# Mutating a nanobody against a DUF1311 domain-containing protein

The target is a DUF1311 domain-containing protein from Comamonadaceae: MQRWVVMGLSLWLLAWGAAAQTRGDQAFTCQRAASKIDGLIEDWHAMVLEYQAEAKNPSVLQMWAEHRKGRLKTNFQKHCNRQWENHQAIFVCFSGSVTELGLALCRQVDTNPNDWQYKP

The starting nanobody, numbered sequentially along its chain, is: QVQLQESGGGSVQAGGSLRLSCVASGSTSGIFITDWYRQAPGKQRELVAGIVSDGSTYYGDFVKGRFTISRDNAKNTVYLQMDSLKPEDTAVYYCAALYIDSSNNIRVYWGHGTQVTVSS

The two are predicted to dock like this:
């Protein structure tokens, strides 16, 4: 019996468990990310106005407009579910954010070569 | 590269009306949102109304129903029709253009403001 096989199986099980946990967390993460975005978008937009747009993503303007129309939380959740496979890391970052600066910095965690953009 | 000029402010009695204009000049095709804000002495700036490039509109909760935002694209002008004015509406009114440039950066352009004074 090779001890190497047991260690290799344990590493595979840990990798499988992490991947399954990430996919199993999609619904929770998208719901939480949508709530965080909707709760912080006023402050994020105010930061853009006050400091003349250090944000390099026009998505904040579209999210702001949808927030004012009462549609952002629902539409962001749909967007997150639709784009989950492409942009998981940024949605995880949004779901853990507590400030508008934290939301704005989440762009730095996106690993997709095509920049994340919000499309309702 | 966008210049904004407000006009139409002045003094009116309570219950009166004013129409504010915000004229945009320069490279105006990148304007995504035009907002009206107001600021009274000692108070924070607050949203009055906004119009999105798609024609949709939104209002601050306290002014909805009394004010109407509209746009004339031929004149590059955004209007704020203010009816049933109250002394509490006394403030400097600013327009802001939220612009998306060709590099997808947000630019914010402010007008100089126009005074609205509503007497009892």
């Amino acid at each position: 019996m090779q001890r190497w096989v047991v260690m290799g199986l344990s590493l595979w099980l840990l990798a499988w468990g992490a991947a399954a946990q990430t996919r199993g967390d999609q619904a929770f993460t998208c719901q939480r990310a949508a709530s965080k975005i909707d709760g912080l978008i006023e402050d994020w937009h105010a930061m853009v106005l006050e400091y003349q747009a250090e944000a390099k993503n026009p998505s904040v303007l579209q999210m702001w407009a949808e927030h004012r129309k009462g549609r952002l939380k629902t539409n962001f959740q749909k967007h997150c579910n639709r784009q989950w496979e492409n942009h998981q890391a940024i949605f995880v970052c949004f779901s853990g954010s507590v400030t508008e600066l934290g939301l704005a910095l989440c762009r730095q965690v996106d690993t997709n070569p095509n920049d994340w953009q919000y499309k309702p | 590269q966008v210049q904004l000029q407000e006009s139409g402010g002045g003094s009116v009695q309570a219950g009166g009306s004013l129409r504010l204009s915000c004229v945009a000049s320069g490279s105006t095709s990148g304007i995504f949102i035009t907002d009206w804000y107001r600021q009274a002495p000692g108070k924070q700036r607050e949203l009055v109304a906004g119009i999105v490039s798609d024609g949709s509109t939104y209002y601050g909760d306290f002014v909805k129903g009394r004010f109407t935002i509209s746009r004339d694209n031929a004149k590059n002008t955004v209007y704020l029709q203010m009816d049933s004015l109250k002394p509490e509406d006394t403030a400097v009114y600013y327009c802001a253009a939220l612009y998306i440039d060709s590099s997808n950066n947000i630019r914010v352009y402010w007008g100089h403001g126009t005074q609205v004074t509503v007497s009892s």

All structures here are computer models, and every effect on binding is predicted from them rather than measured.

Round 1. With tyrosine in place of Phe32 in CDR1 and arginine in place of Asn105 in CDR3, the nanobody ranks far worse. Phe32 lies against target Leu61 and Gln62, while Asn105 only grazes target Lys56. The variant has no reliable placement, and neither mutation can be singled out.

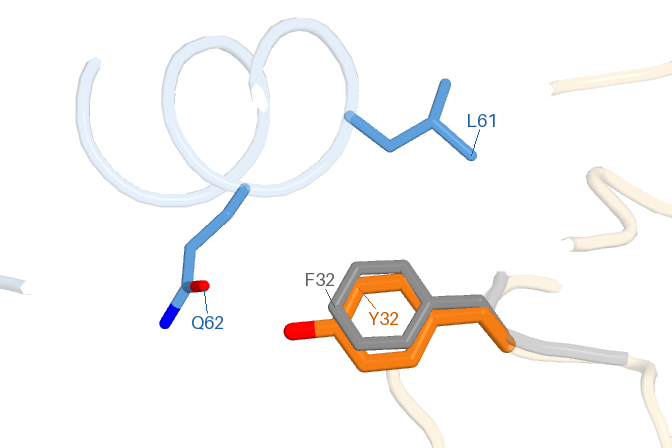
Tyrosine in place of Phe32, overlaid on the earlier pose near Leu61 and Gln62, with the old side chain gray, the new one orange and target residues blue. Here and below, any dashes link polar atoms that lie close in one sampled model; only those that persist from model to model count as bonds in the text.

Round 2. Valine in place of Ile106 in CDR3 makes predicted affinity fall steeply. Isoleucine nestles against target Val48, Pro58 and Leu61. Valine is one carbon shorter and may underfill this hydrophobic patch in the present design, though its modelled position is too uncertain to tell.

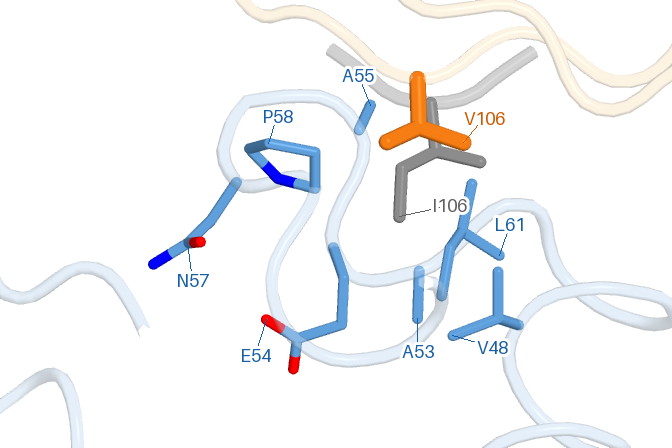
Valine in place of Ile106, with target residues including Val48, Pro58 and Leu61.

Round 3. Tyrosine in place of Phe32, now alone, ranks far worse. The only addition is a hydroxyl on the ring that meets target Leu61 and Gln62. That is enough to leave this design without a dependable binding position, though the contacts do not reveal why.

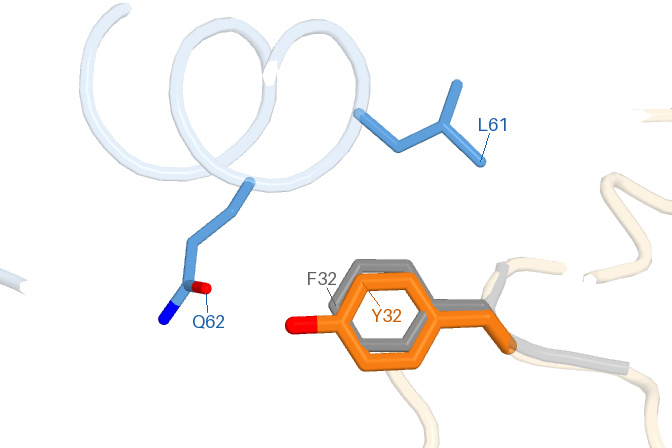
Tyrosine in place of Phe32, overlaid on the earlier pose beside target Leu61 and Gln62.

Round 4. Isoleucine in place of Tyr59 in CDR2 brings a large fall in predicted affinity, with no credible complex. Tyr59 hydrogen-bonds to target Arg68 through its backbone, which isoleucine also has. Isoleucine branches close to the main chain, however, and may disturb the local conformation.

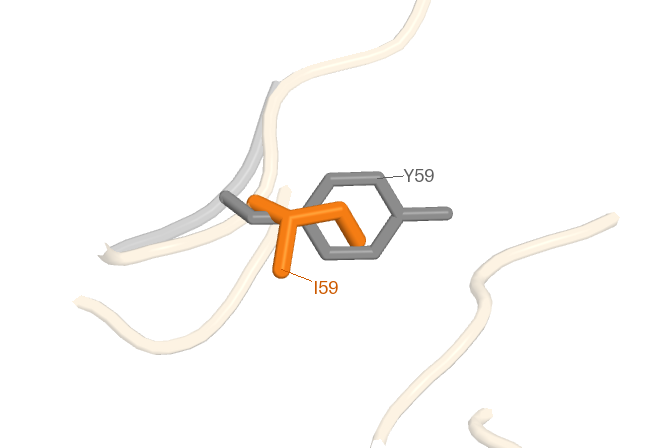
Isoleucine in place of Tyr59, overlaid on the earlier pose, with no target residue near enough to draw.

Round 5. Glutamine in place of Tyr59 ranks about the same. The backbone hydrogen bond to target Arg68 survives, suggesting that the aromatic ring is dispensable. The working design keeps tyrosine.

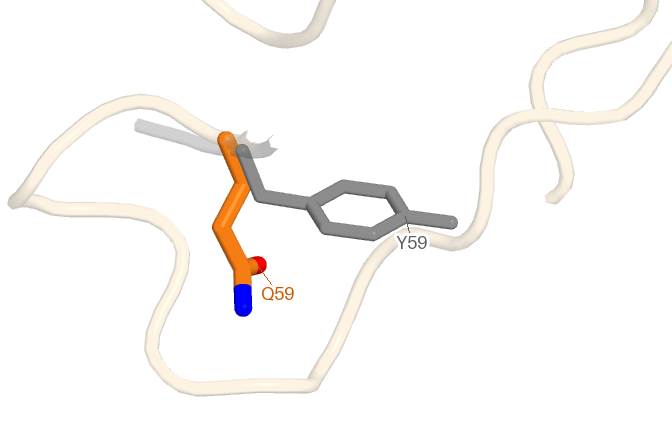
Glutamine in place of Tyr59, with no target residue within drawing range.

Round 6. With threonine in place of Asp35 in CDR1, predicted affinity falls sharply and the docking becomes uncertain. Aspartate only just reaches target His45 and Trp64. Threonine removes the negative charge and offers no extra length, so it is probably a poorer partner for their ring nitrogens.

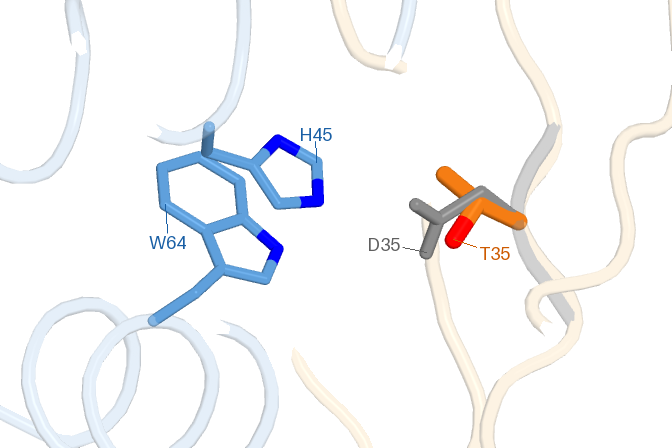
Threonine in place of Asp35, overlaid on the earlier pose near target His45 and Trp64.

Round 7. Leucine in place of Ile100 and leucine in place of Asn105, both in CDR3, together rank far worse. Ile100 rests on target Pro58 and Leu61, and Asn105 brushes target Lys56. One mutation reshapes a hydrophobic contact and the other removes a polar group, but without a trustworthy model their effects cannot be separated.

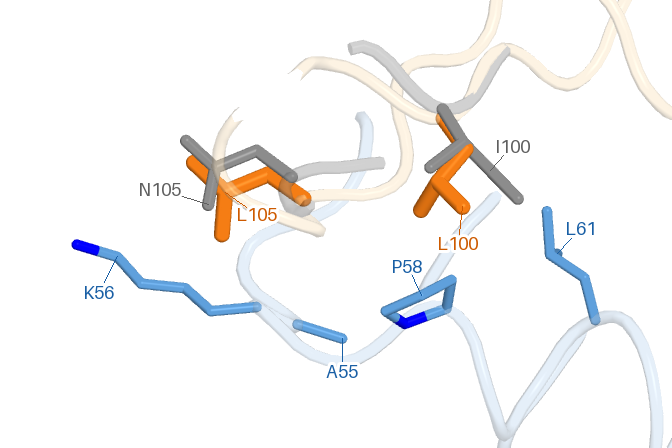
Leucines in place of Ile100 and Asn105, overlaid on the earlier pose with target Ala55, Lys56, Pro58 and Leu61.

Round 8. Leucine in place of Tyr58 in CDR2, with valine in place of Ile106, ranks far worse. Tyr58 hydrogen-bonds to target Trp64 and leans on Ala65 and Arg68, while Ile106 covers the patch around target Leu61. No convincing complex emerges. Valine alone already had that effect, so the cost of losing the ring is unknown.

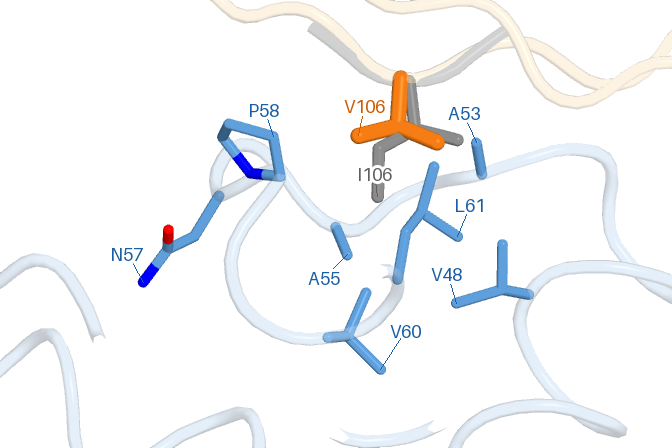
Valine in place of Ile106, overlaid on the earlier pose near target Val48, Pro58 and Leu61.

Round 9. Glutamate in place of Asp35 makes predicted affinity rise. Where aspartate scarcely reached target His45 and Trp64, glutamate hydrogen-bonds to both, probably because its extra methylene carries the carboxylate into range. Elsewhere, nanobody Tyr37 gains a hydrogen bond to His45, nanobody Asp54 forms a salt bridge with target Lys69, and nanobody Tyr58 loses contact with target Ala65. Glu35 joins the working design.

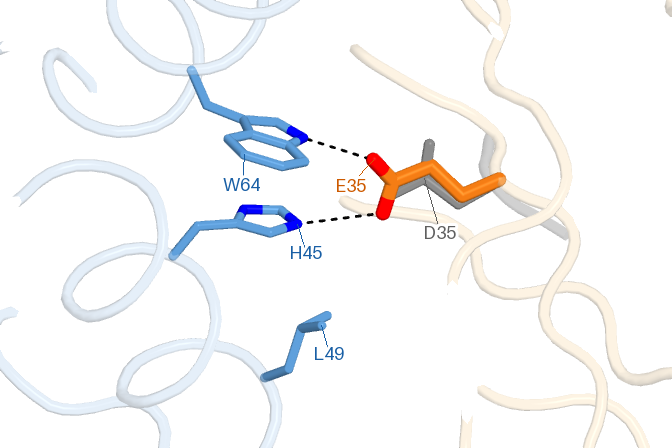
Glutamate in place of Asp35, with target His45, Leu49 and Trp64.

Round 10. Tyrosine in place of Phe32, this time alongside Glu35, ranks far worse. Phenylalanine still sits against target Leu61 and Gln62, whereas the tyrosine variant cannot be placed with confidence. Glu35 alone evidently does not make the hydroxyl acceptable.

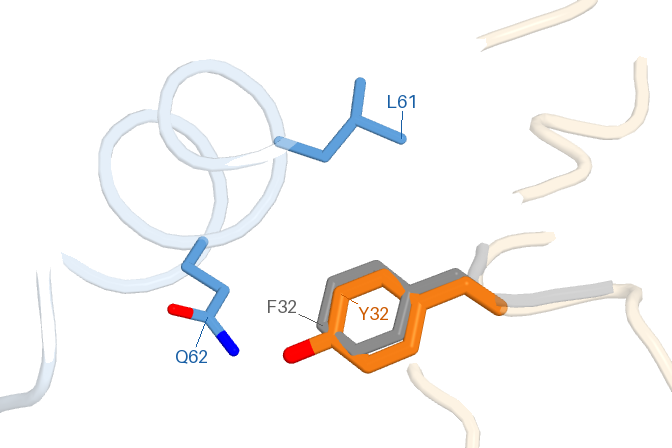
Tyrosine in place of Phe32, superimposed on the earlier pose by target Leu61 and Gln62.

Round 11. For glutamine in place of Ile106, predicted affinity falls a long way. Ile106 now touches target Val48, Ala55, Pro58 and Leu61, and its backbone hydrogen-bonds to that of Ala55. The variant's position is unresolved, but a polar amide plausibly suits these nonpolar neighbours poorly.

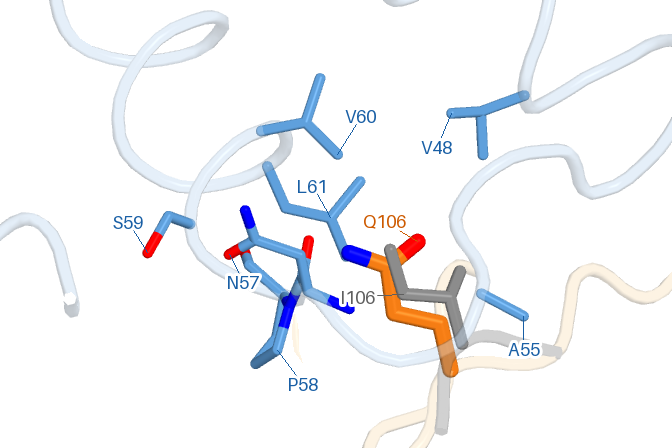
Glutamine in place of Ile106, overlaid on the earlier pose near target Val48, Ala55, Pro58 and Leu61.

Round 12. Phenylalanine in place of Tyr58 ranks better. The hydrogen bond to target Trp64 disappears with the hydroxyl, and the ring now packs against Trp64 as well as Arg68. With nanobody Glu35 already giving Trp64 a polar partner, a plain aromatic face may be more useful here. Phe58 is carried forward.

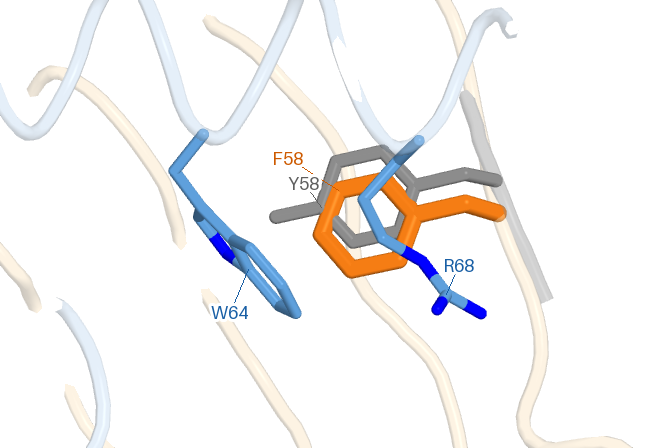
Phenylalanine in place of Tyr58, beside target Trp64 and Arg68.

Round 13. With leucine in place of Val52 and glutamine in place of Asp54, both in CDR2, predicted affinity falls heavily. Val52 sits against target Ala65, and Asp54 pairs with target Lys69. Added bulk or lost charge could each be responsible, and the model is too doubtful to distinguish them.

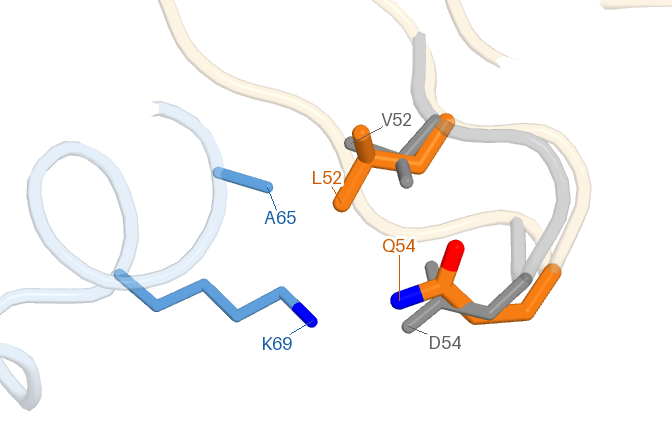
Leucine in place of Val52 and glutamine in place of Asp54, overlaid on the earlier pose with target Ala65 and Lys69.

Round 14. Tyrosine in place of Phe32, in the design carrying Glu35 and Phe58, ranks worse. This time the complex holds together, and tyrosine meets target Leu61 and Gln62 just as phenylalanine does. The hydroxyl gains no hydrogen bond, and the unchanged contacts leave the loss unexplained.

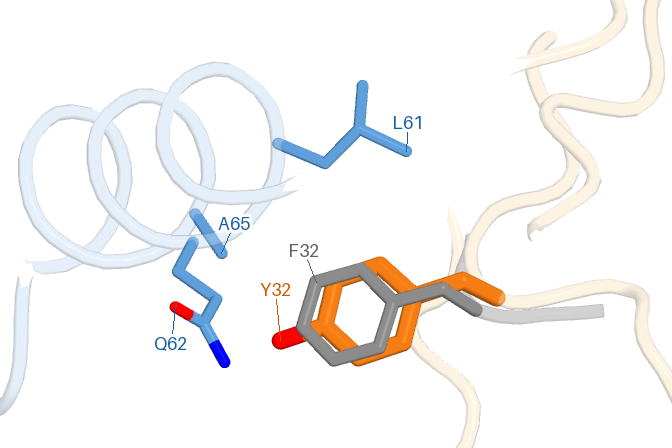
Tyrosine in place of Phe32, with target Leu61, Gln62 and Ala65.

Round 15. Glycine in place of Glu35 ranks far worse, and the model finds no secure fit. Glycine has no side chain to hydrogen-bond with target His45 and Trp64. Together with the threonine and aspartate results, this suggests that the site needs an acceptor with enough reach.

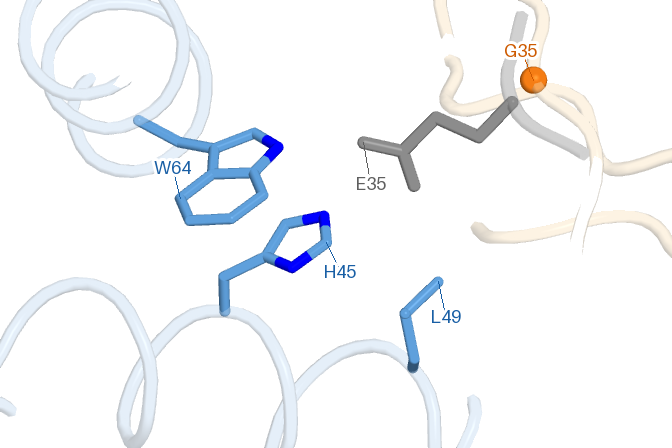
Glycine in place of Glu35, overlaid on the earlier pose near target His45, Leu49 and Trp64.

Round 16. Leucine in place of Tyr59 leaves predicted affinity essentially unchanged. Like glutamine, it preserves the backbone hydrogen bond to target Arg68. Since leucine and isoleucine are isomers, branching beside the backbone is a likelier explanation for round 4 than hydrophobicity, although the surrounding design has also changed. Tyr59 stays.

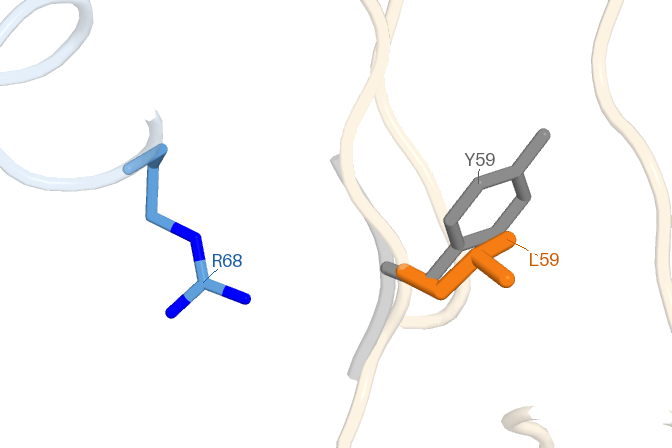
Leucine in place of Tyr59, near target Arg68.

Round 17. With tyrosine in place of Phe32 and valine in place of Ile106, predicted affinity rises. Tyr32 keeps the contacts with target Leu61 and Gln62. Val106 retains Leu61 but leaves target Val48, Ala55 and Pro58, instead packing against target Glu54 and moving its backbone hydrogen bond from Ala55 to Glu54.

Nearby, the backbone of nanobody Ser103 hydrogen-bonds to target Lys56, nanobody Asn105 bonds to the Lys56 backbone, and nanobody Val108 pairs backbones with target Gln52. CDR3 appears to settle differently along the target's short strand. Each mutation ranked worse alone, and valine was never tested alone with Glu35 and Phe58, so neither can take the credit. Both enter the working design.

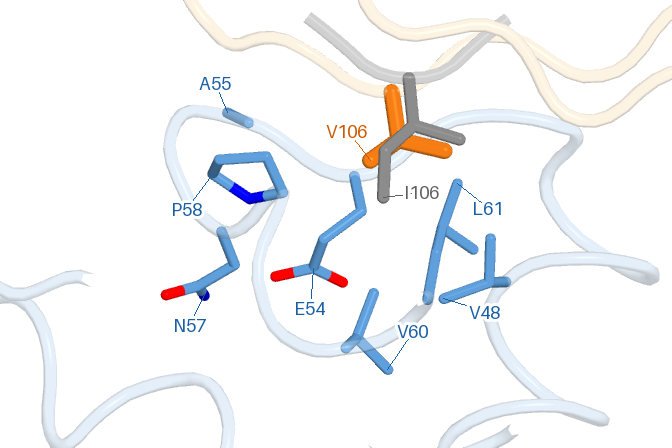
Valine in place of Ile106, with target residues including Glu54, Ala55 and Leu61.

Round 18. Glutamine in place of Asp54, on its own, ranks far worse and leaves the binding position in doubt. A neutral amide cannot reproduce the salt bridge to target Lys69, so the charge probably matters. This mutation could also account for round 13, leaving the effect of leucine at 52 unknown.

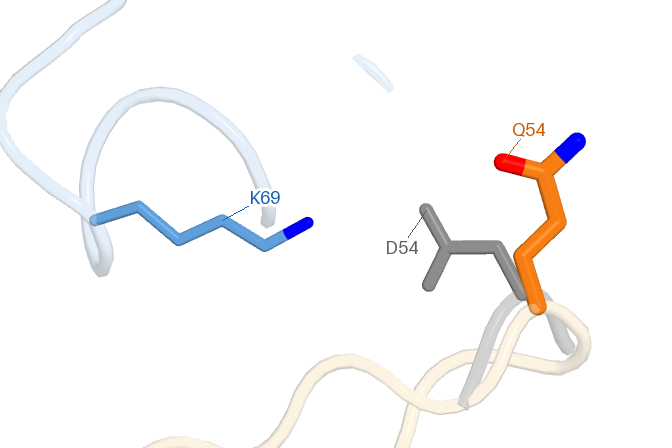
Glutamine in place of Asp54, overlaid on the earlier pose beside target Lys69.

The best design overall comes from round 17 and carries Tyr32, Glu35, Phe58 and Val106. It ranks far better than the starting nanobody, and its interface is predicted with confidence.

Its sequence is: QVQLQESGGGSVQAGGSLRLSCVASGSTSGIYITEWYRQAPGKQRELVAGIVSDGSTFYGDFVKGRFTISRDNAKNTVYLQMDSLKPEDTAVYYCAALYIDSSNNVRVYWGHGTQVTVSS

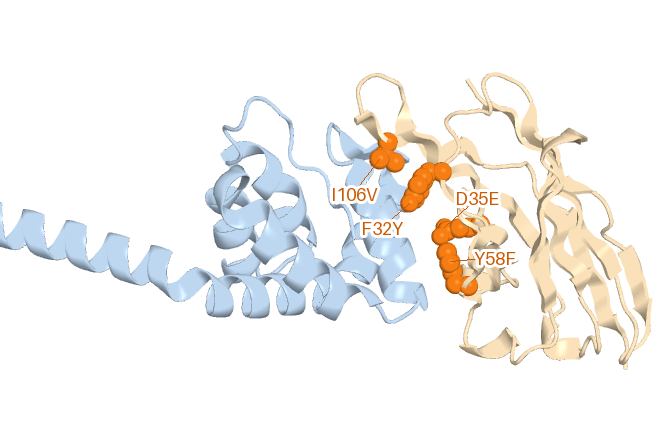
The whole final complex, with the target pale blue, the nanobody pale orange and side chains that differ from the start as orange spheres.

For this target, the predictions favor glutamate at nanobody position 35 to reach target His45 and Trp64, phenylalanine at 58 against Trp64 and Arg68, and aspartate at 54 opposite Lys69. Nanobody Tyr32, Ile33, Leu98, Ile100 and Val106 provide largely hydrophobic cover for target Leu61, while Tyr37, Leu98, Val108 and Trp110 gather around target Leu49, though most of these were never varied. CDR3 adds hydrogen bonds along target Gln52 to Lys56, mainly through backbone atoms. Nanobody position 59 also works through its backbone and accepts tyrosine, glutamine or leucine.

The predictions argue against short side chains at nanobody position 35, losing the charge at 54, isoleucine at 59 and glutamine at 106. They favor Tyr32 and Val106 only as a pair, in a design that already has Glu35 and Phe58.